Our starting design is a helical minibinder of 67 residues, and its target is a YokE-like PH domain-containing protein from an Anaerolineae bacterium.

Target sequence: MGEKLSLEKIQRELSQHLEPGETLLVCGYGAIGVKSCYIGLSDRRLLLNERTLRDESKGLEEIPLADIAEAQIKKPRLFPLDMYLAGLLMKQRRLWIRTHSGRRLEITLQKLLPVKGNETVAERIMAELQARVPGLAQSS

Starting binder sequence: NLKEKIIKVSKEIYKKMKEGDLEEMLKLADELDELVDKLPKSEVDEEFIGEVRPKVYTAIDVYRALN

Backbone model:
């Protein structure tokens, strides 16, 4: 059994992939479909590190900030109602991203007991994208 | 079929977590990871996510809080 899941573990493991001068701005633990993923945003790219249920790395993907064309935060889906209510309770946010290359991605982020502040990650990522990606604030 | 097996395994993980059988829960988690890797992305719809993801997150959350 490896190191316990925590914000500090996520930050450290994502930071190992950074280049000299690159700064990790936000990190958290999310889901893409049914798969678990460490989510990071640096000043250069979005980092996606798929994890097994034992919290082992299955590889890293990246999306450069320049390739991000559109981003939205959506609240939990209204149907079925029990999932909607659970999502509200856990402060779930669905971070939707479309790239210029045509890739579409939805990252689900919510409160997660071992990861302090995980419920704030989607809004923090959006704020950084709006500040750093020209034209993103005009997508509607 | 693969989606039904994945749903079944996720329910068993939740059951083993509640029973305190963490060794078996982790074996089932390894099995679930392998099964999910085989599932085509087109088969991952909202209903399927709802059946699987909450049970998996609950098990992970409890396990990580205790260990």
């Amino acid at each position: 059994m490896g190191e316990k899941l925590s914000l500090e573990k996520i930050q450290r493991e994502l930071s190992q992939h950074l280049e000299p001068g690159e700064t990790l701005l936000v990190c958290g633990y999310g889901a893409i479909g049914v798969k678990s993923c460490y989510i990071g945003l640096s000043d250069r790219r979005l980092l996606l590190n798929e994890r097994t249920l034992r919290d082992e790395s299955k590889g890293l993907e990246e999306i450069p900030l320049a390739d991000i064309a559109e981003a939205q935060i959506k609240k939990p889906r209204l149907f079925p109602l029990d999932m909607y209510l659970a999502g509200l309770l856990m402060k779930q946010r669905r971070l939707w991203i479309r790239t210029h290359s045509g890739r579409r991605l939805e990252i689900t982020l919510q409160k997660l007991l071992p990861v302090k502040g995980n419920e704030t990650v989607a809004e923090r990522i959006m704020a950084e994208l709006q500040a750093r990606v020209p034209g993103l604030a005009q997508s509607s | 079929n693969l989606k039904e097996k994945i749903i079944k395994v996720s329910k068993e993980i939740y059951k083993k977590m509640k029973e305190g059988d963490l060794e078996e829960m982790l074996k089932l988690a390894d099995e679930l990871d392998e099964l999910v890797d085989k599932l085509p992305k087109s088969e991952v719809d909202e209903e399927f996510i709802g059946e699987v993801r909450p049970k998996v997150y609950t098990a992970i959350d409890v396990y990580r809080a205790l260990n």

The binder sits with its second and third helices against the target. Helix 2 lies along the target loop bearing Leu53 and Arg54. Helix 3 runs from the target's Arg77, past the Gly33–Val34 loop and the strand bearing Tyr29 and Ala31, to Leu113 and Pro114. Every structure and effect we discuss comes from a prediction model, so real binding may differ.

## Round 1: R53K

If we introduce R53K, should we expect the binder to improve? No, expect a decline. The binder's Arg53, in helix 3, packs against the target's Ala31, Val34 and Ser36, and hydrogen-bonds to Ser36 and the Val34 backbone. Lysine keeps the charge and those bonds but loses the packing on Ser36. Its slimmer tip may fill the site less well.

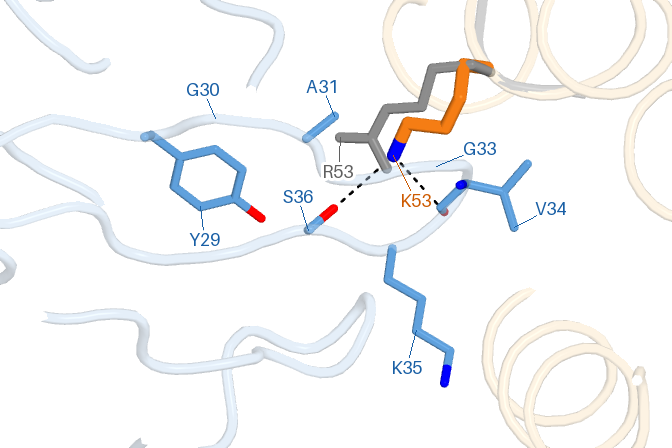
R53K near the target's Ala31, Val34 and Ser36, with the old side chain gray, the new one orange and target residues blue. Each close-up shows one of several predicted models, with close polar atoms joined by dashes; the text counts only contacts that most of the models share.

## Round 2: R53T

Does R53T make the binder less effective? Yes, it is predicted to be less effective. Threonine only grazes the target's Ala31 and Gly33, and arginine's hydrogen bonds disappear. A short, branched side chain probably cannot reach across this gap.

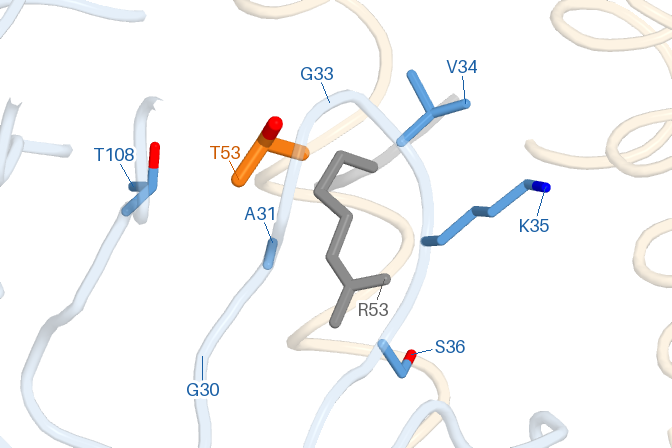
R53T beside the target's Ala31, Gly33 and Val34.

## Round 3: D30H, L32W, V56A

Is binding lost with D30H, L32W and V56A? Yes, predicted binding falls sharply. The binder's Asp30 had a salt bridge to the target's Arg54, while its Leu32 and Val56 packed against the target's Leu53. The model cannot place this variant reliably, so we can only suspect the lost charge or the reshaped hydrophobic surface.

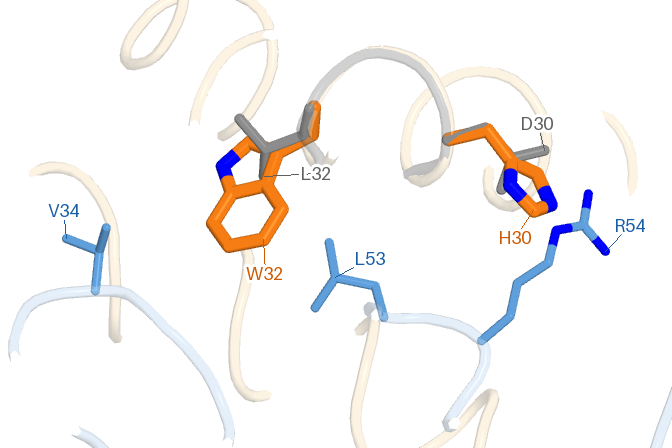
D30H and L32W, laid onto the earlier design's pose, near the target's Val34, Leu53 and Arg54.

## Round 4: D37N, R53E, I60V

Is binding diminished in the variant with D37N, R53E and I60V? Yes, the prediction is much weaker. The binder's Asn37 escapes a nearby like charge, the target's Glu50, but trades a salt bridge with Lys58 for a hydrogen bond. Its Glu53 leaves the target's Val34 and Ser36 for Arg77 and Thr108, and its shortened Val60 hardly reaches the target's Leu53. The new contacts apparently fail to repay the losses.

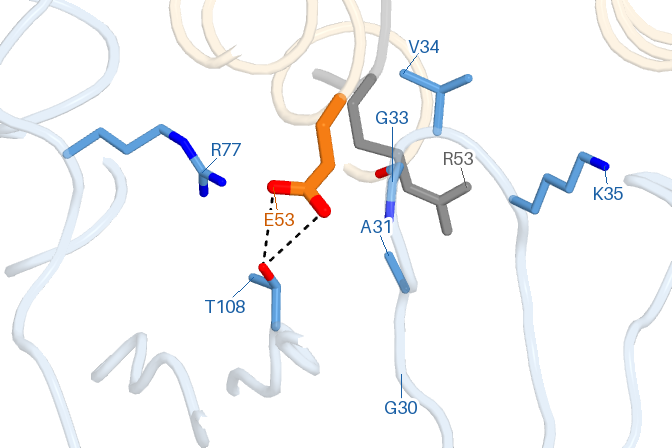
R53E among the target's Ala31, Val34, Arg77 and Thr108.

## Round 5: F48W, Y57S

Do F48W and Y57S undermine what the running best does well? Yes, severely, according to the model. The binder's Trp48 packs on the target's Val34, as phenylalanine did. Its Ser57, however, makes no lasting contact, where tyrosine lay against the target's Tyr29. Removing that ring is the more visible loss, though the larger tryptophan may also contribute.

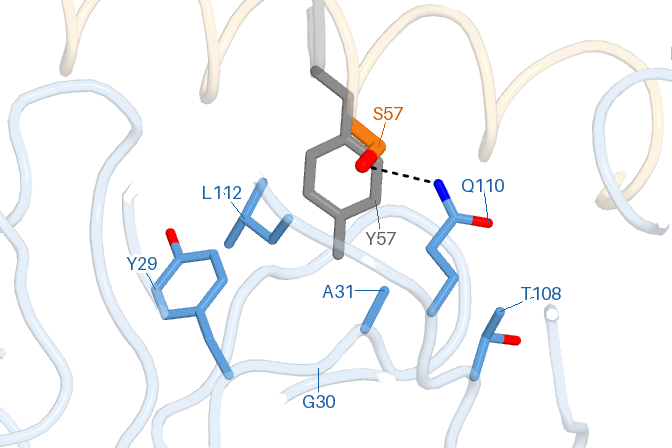
Y57S near the target's Tyr29, Ala31 and Gln110.

## Round 6: L26D, D33H, N67E

How do L26D, D33H and N67E alter the interaction? It is predicted to be greatly diminished. The binder's Leu26 brushed the target's Arg54, and its terminal Asn67 made a backbone hydrogen bond to the target's Lys4. Its Asp33 was more deeply engaged, packing on the target's Thr52 and Leu53 and bonding to the Leu53 backbone. With no trustworthy pose, we cannot see which change matters.

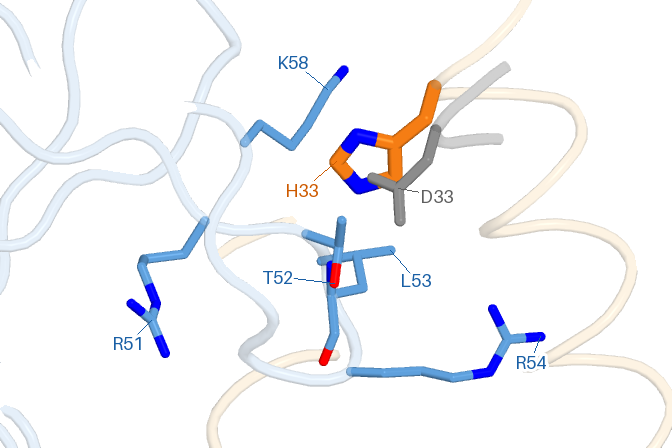
D33H beside the target's Thr52, Leu53 and Arg54.

## Round 7: D33H, R53W

If we introduce D33H with R53W, should we expect an improvement? No, expect a steep decline. Both mutations put rings where binder side chains hydrogen-bonded to the target's backbone, and again no dependable pose emerges. Histidine at 33 is shared with the previous round, which makes it a suspect without isolating it.

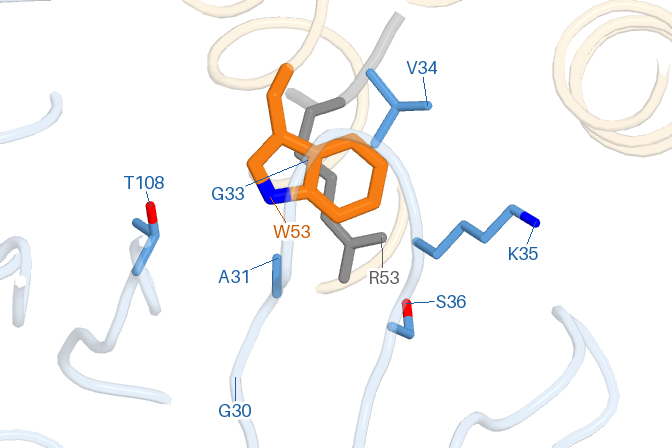
R53W near the target's Ala31, Val34 and Ser36.

## Round 8: A29M

Does A29M make the binder less effective? No, it is predicted to be about equally effective. Methionine in helix 2 packs on the target's Leu53, as alanine did, while the binder's Ile60 shifts from that leucine to the target's Tyr29. There seems to be room here for a larger hydrophobic side chain.

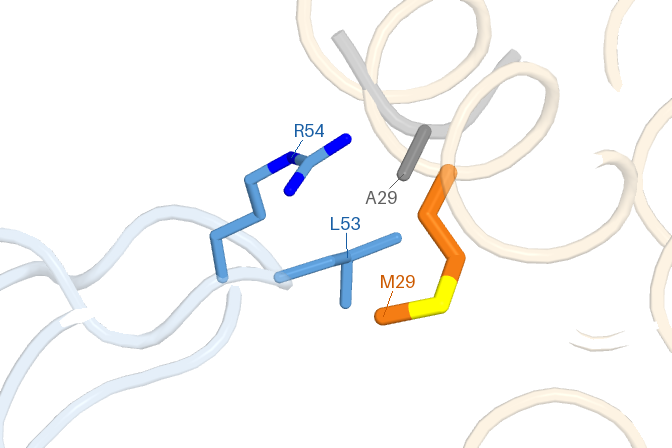
A29M beside the target's Leu53 and Arg54.

## Round 9: L32Y, R53Q, K55Y

Is binding lost with L32Y, R53Q and K55Y? No, the model predicts a gain, and this becomes the running best. The binder's Tyr32 keeps leucine's packing on the target's Leu53 and adds a hydrogen bond to the Val34 backbone. Its Gln53 stays against the target's Ala31 and bonds to the Gly33 backbone. Its Tyr55, like the lysine before it, finds no stable partner. Satisfying the loop's backbone may help, but no single mutation can take the credit.

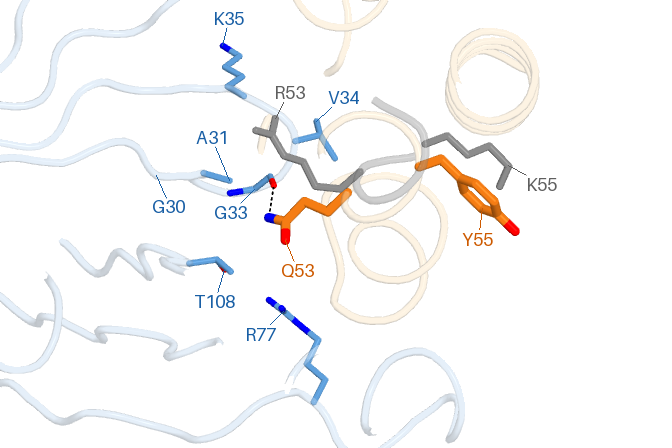
R53Q and K55Y, with the target's Ala31, Gly33 and Val34.

## Round 10: D30E

Is binding diminished in the D30E variant? Yes, it is predicted to weaken. Glutamate keeps both the packing and the salt bridge with the target's Arg54. Elsewhere, the binder's Arg64 loses a hydrogen bond to the target's Tyr29, but other contacts form, so the contacts offer no clear explanation.

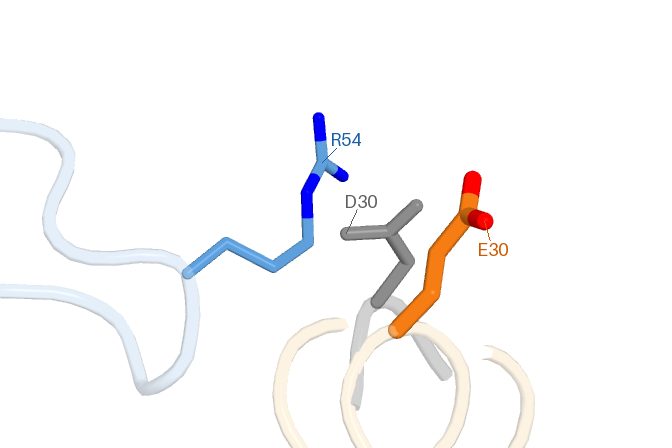
D30E beside the target's Arg54.

## Round 11: Y32T

Does Y32T undermine the running best? No, it keeps pace in the prediction, though we retain tyrosine. Threonine still packs on the target's Leu53 but gives up the bond to the Val34 backbone. That bond therefore looks dispensable, perhaps because other contacts compensate, such as one from the binder's Gln53 to the target's Arg77.

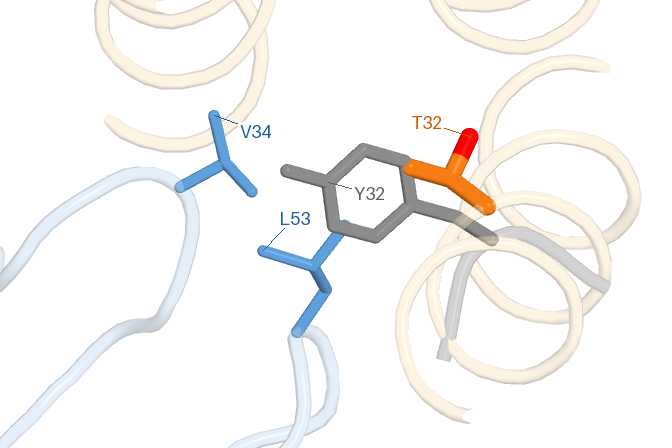
Y32T near the target's Val34 and Leu53.

## Round 12: E46D

How does E46D alter the interaction? It is predicted to be enhanced, and we carry the mutation forward. Early in helix 3, glutamate formed a salt bridge with the target's Arg77. Aspartate bridges both Arg77 and Arg94, though the target's like-charged Glu106 remains close. The binder's Tyr14 also gains packing on the target's Met83, and its Pro54 on Phe79 and Pro80. The shorter acid may let the binder settle against this loop.

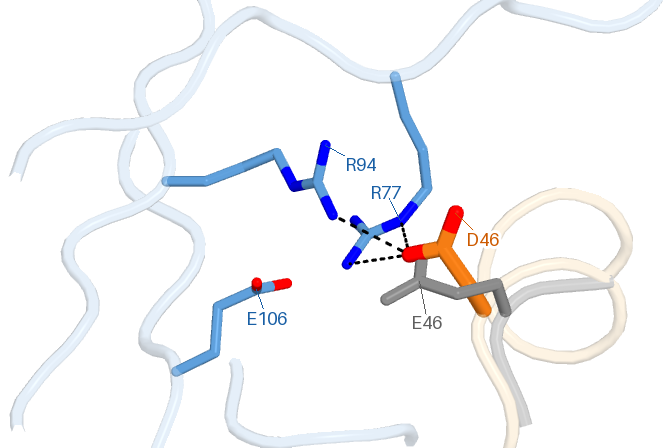
E46D among the target's Arg77, Arg94 and Glu106.

## Round 13: F48L, I49E, Y57R

If we introduce F48L, I49E and Y57R, should we expect an improvement? No, expect a large decline. The binder's Leu48 still touches the target's Val34, and its Arg57 stays on Ala31 while bonding to the Gly30 backbone. Its Glu49 replaces isoleucine's packing on the target's Arg77 with a salt bridge, but sits near Glu106. The binder's Asp46 also loses the target's Arg94. Crowded negative charges are one plausible cause.

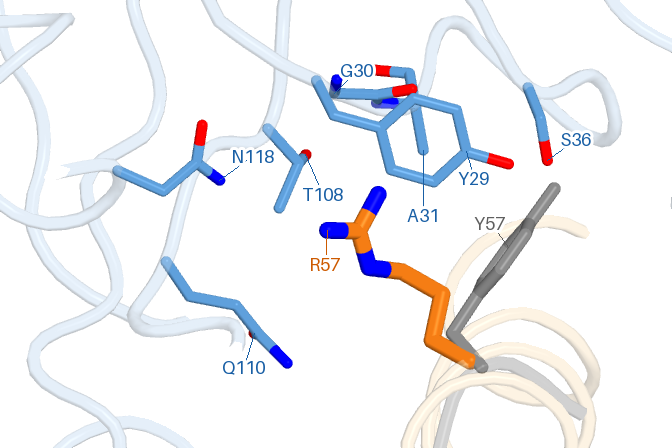
Y57R near the target's Gly30, Ala31 and Ser36.

## Round 14: D30P

Does D30P make the binder less effective? Yes, the model expects it to. Proline still packs against the target's Arg54 but cannot form aspartate's salt bridge. Lacking a backbone amide hydrogen, it may also strain helix 2. Since glutamate fared worse too, charge alone does not seem to define this position.

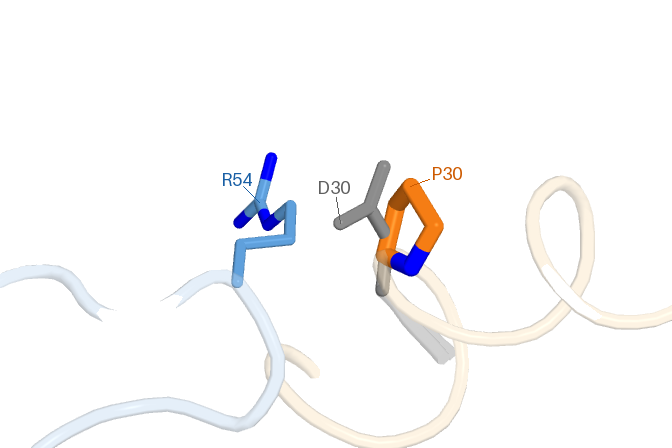
D30P beside the target's Arg54.

## Round 15: T58D, D61N, Y63I

Is binding lost with T58D, D61N and Y63I? Yes, predicted binding drops heavily. The binder's Thr58 packed on the target's Met83 and Met90, and aspartate leaves these nonpolar partners. Its Asp61 lay against the target's Leu112 and Leu113 and bonded to the Leu113 backbone, whereas asparagine merely skims Pro114. Position 63 moves from the target's Met1 to Leu53. Together, the changes appear to unseat helix 3.

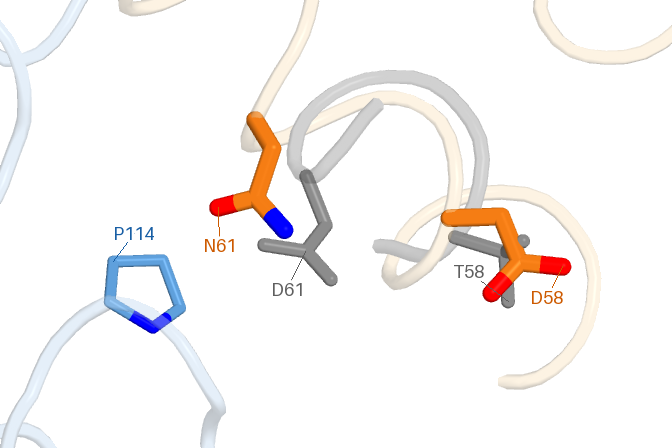
D61N and T58D, with the old binder laid onto the new pose, and the target's Pro114.

## Round 16: D46E, Y55K

Is binding diminished when D46E and Y55K restore the original residues? Yes, the prediction is weaker. The binder's Glu46 keeps the target's Arg77 but loses Arg94. In the running best, the binder's Tyr55 now packs on the target's Pro80, Asp82 and Met83 and hydrogen-bonds to Asp82; lysine holds none of these. Round 12 suggests that position 46 explains at least part of the decline.

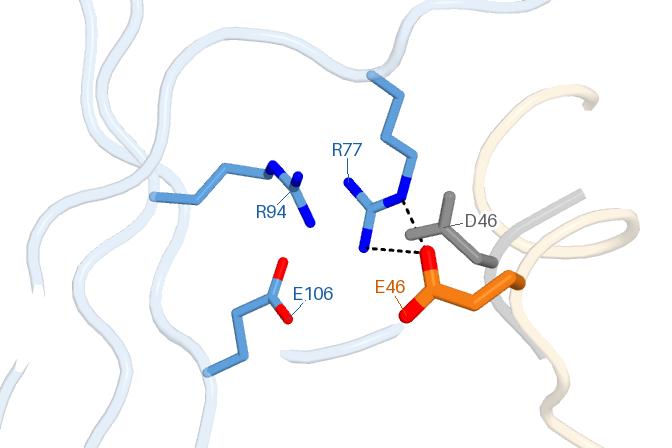
D46E among the target's Arg77, Arg94 and Glu106.

## Round 17: A29F, R64Y

Do A29F and R64Y undermine the running best? No, they are predicted to build on it, and both are kept. The binder's Phe29 takes over alanine's packing on the target's Leu53. Its Tyr64 gives up arginine's bond to the target's Tyr29, but packs on Pro114 as well as Leu5 and bonds to the backbone of Arg54 as well as Leu53. A ring with a polar tip plausibly suits this mixed surface, though either mutation could drive the gain.

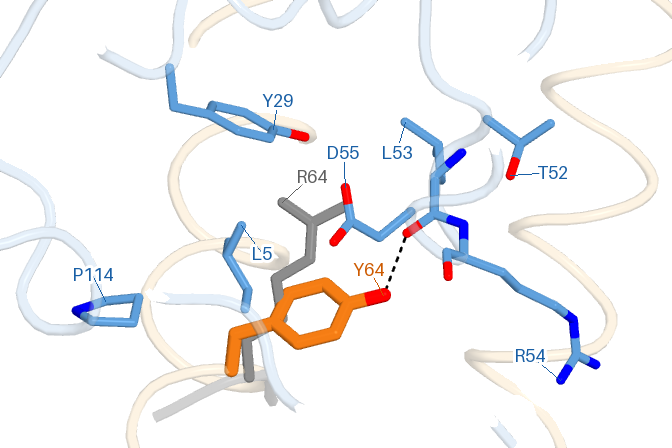
R64Y among the target's Leu5, Leu53, Arg54 and Pro114.

## Round 18: D46N, Y57R

How do D46N and Y57R alter the interaction? They leave it essentially unaltered in the model, and the running best stands. The binder's Asn46 trades its salt bridges for a hydrogen bond to the target's Arg77. Its Tyr57 lay across the target's Gly30, Ala31, Thr108, Gln110 and Leu112, bonding to the Tyr29 and Thr108 backbones. Arginine covers less but bonds to Ser36 and the Gly30 backbone. This tolerance cautions us against blaming Y57R alone for round 13.

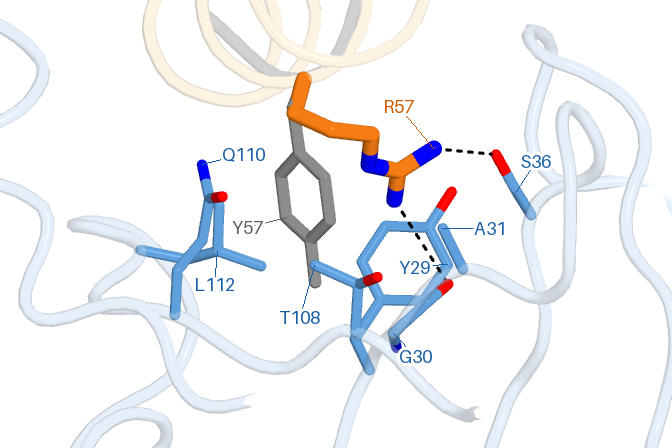
Y57R near the target's Gly30, Ala31, Ser36 and Gln110.

## What the target wants

The best design overall comes from round 17 and carries A29F, L32Y, E46D, R53Q, K55Y and R64Y. It is predicted to bind far better than the start, with a confidently modelled interface.

Final binder sequence: NLKEKIIKVSKEIYKKMKEGDLEEMLKLFDEYDELVDKLPKSEVDDEFIGEVQPYVYTAIDVYYALN

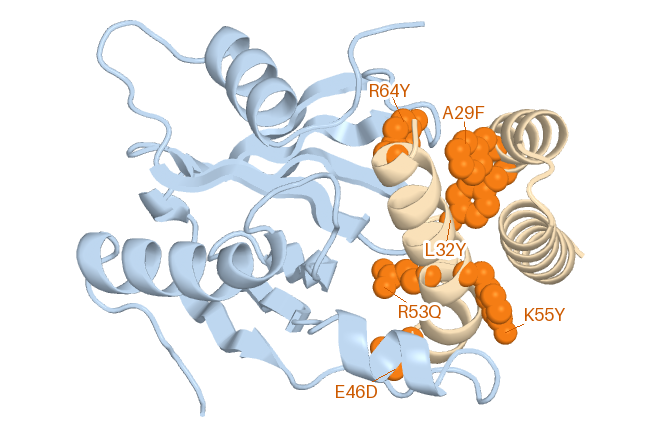
The final complex, with the target pale blue, the binder pale orange and side chains that differ from the start as orange spheres.

The predictions favor a hydrophobic collar around the target's Leu53, built from the binder's Phe29, Tyr32, Val56 and Ile60, with Val36, Phe48 and Val52 covering the target's Val34. Binder positions 29 and 32 accept a range of sizes.

Around that core, they favor short acids: the binder's Asp30 at the target's Arg54, Asp33 and Asp61 against the target's backbone, and Asp37 at its Lys58. At binder position 46, aspartate beats glutamate, although asparagine is tolerated alongside Arg57.

Along helix 3, the best model uses side chains that both pack and hydrogen-bond: Gln53 near the target's Gly33, Tyr55 on its Pro80–Met83 loop, Tyr57 across its strands, and Tyr64 by its Leu5 and Pro114.

The predictions disfavor glutamate or proline at binder position 30, and lysine or threonine in place of Arg53. More tentatively, since they came with other mutations, they argue against histidine at 33, serine at 57, asparagine at 61 and added acids at 49 or 58. Even an added salt bridge is no assurance of better predicted binding when the surrounding fit changes.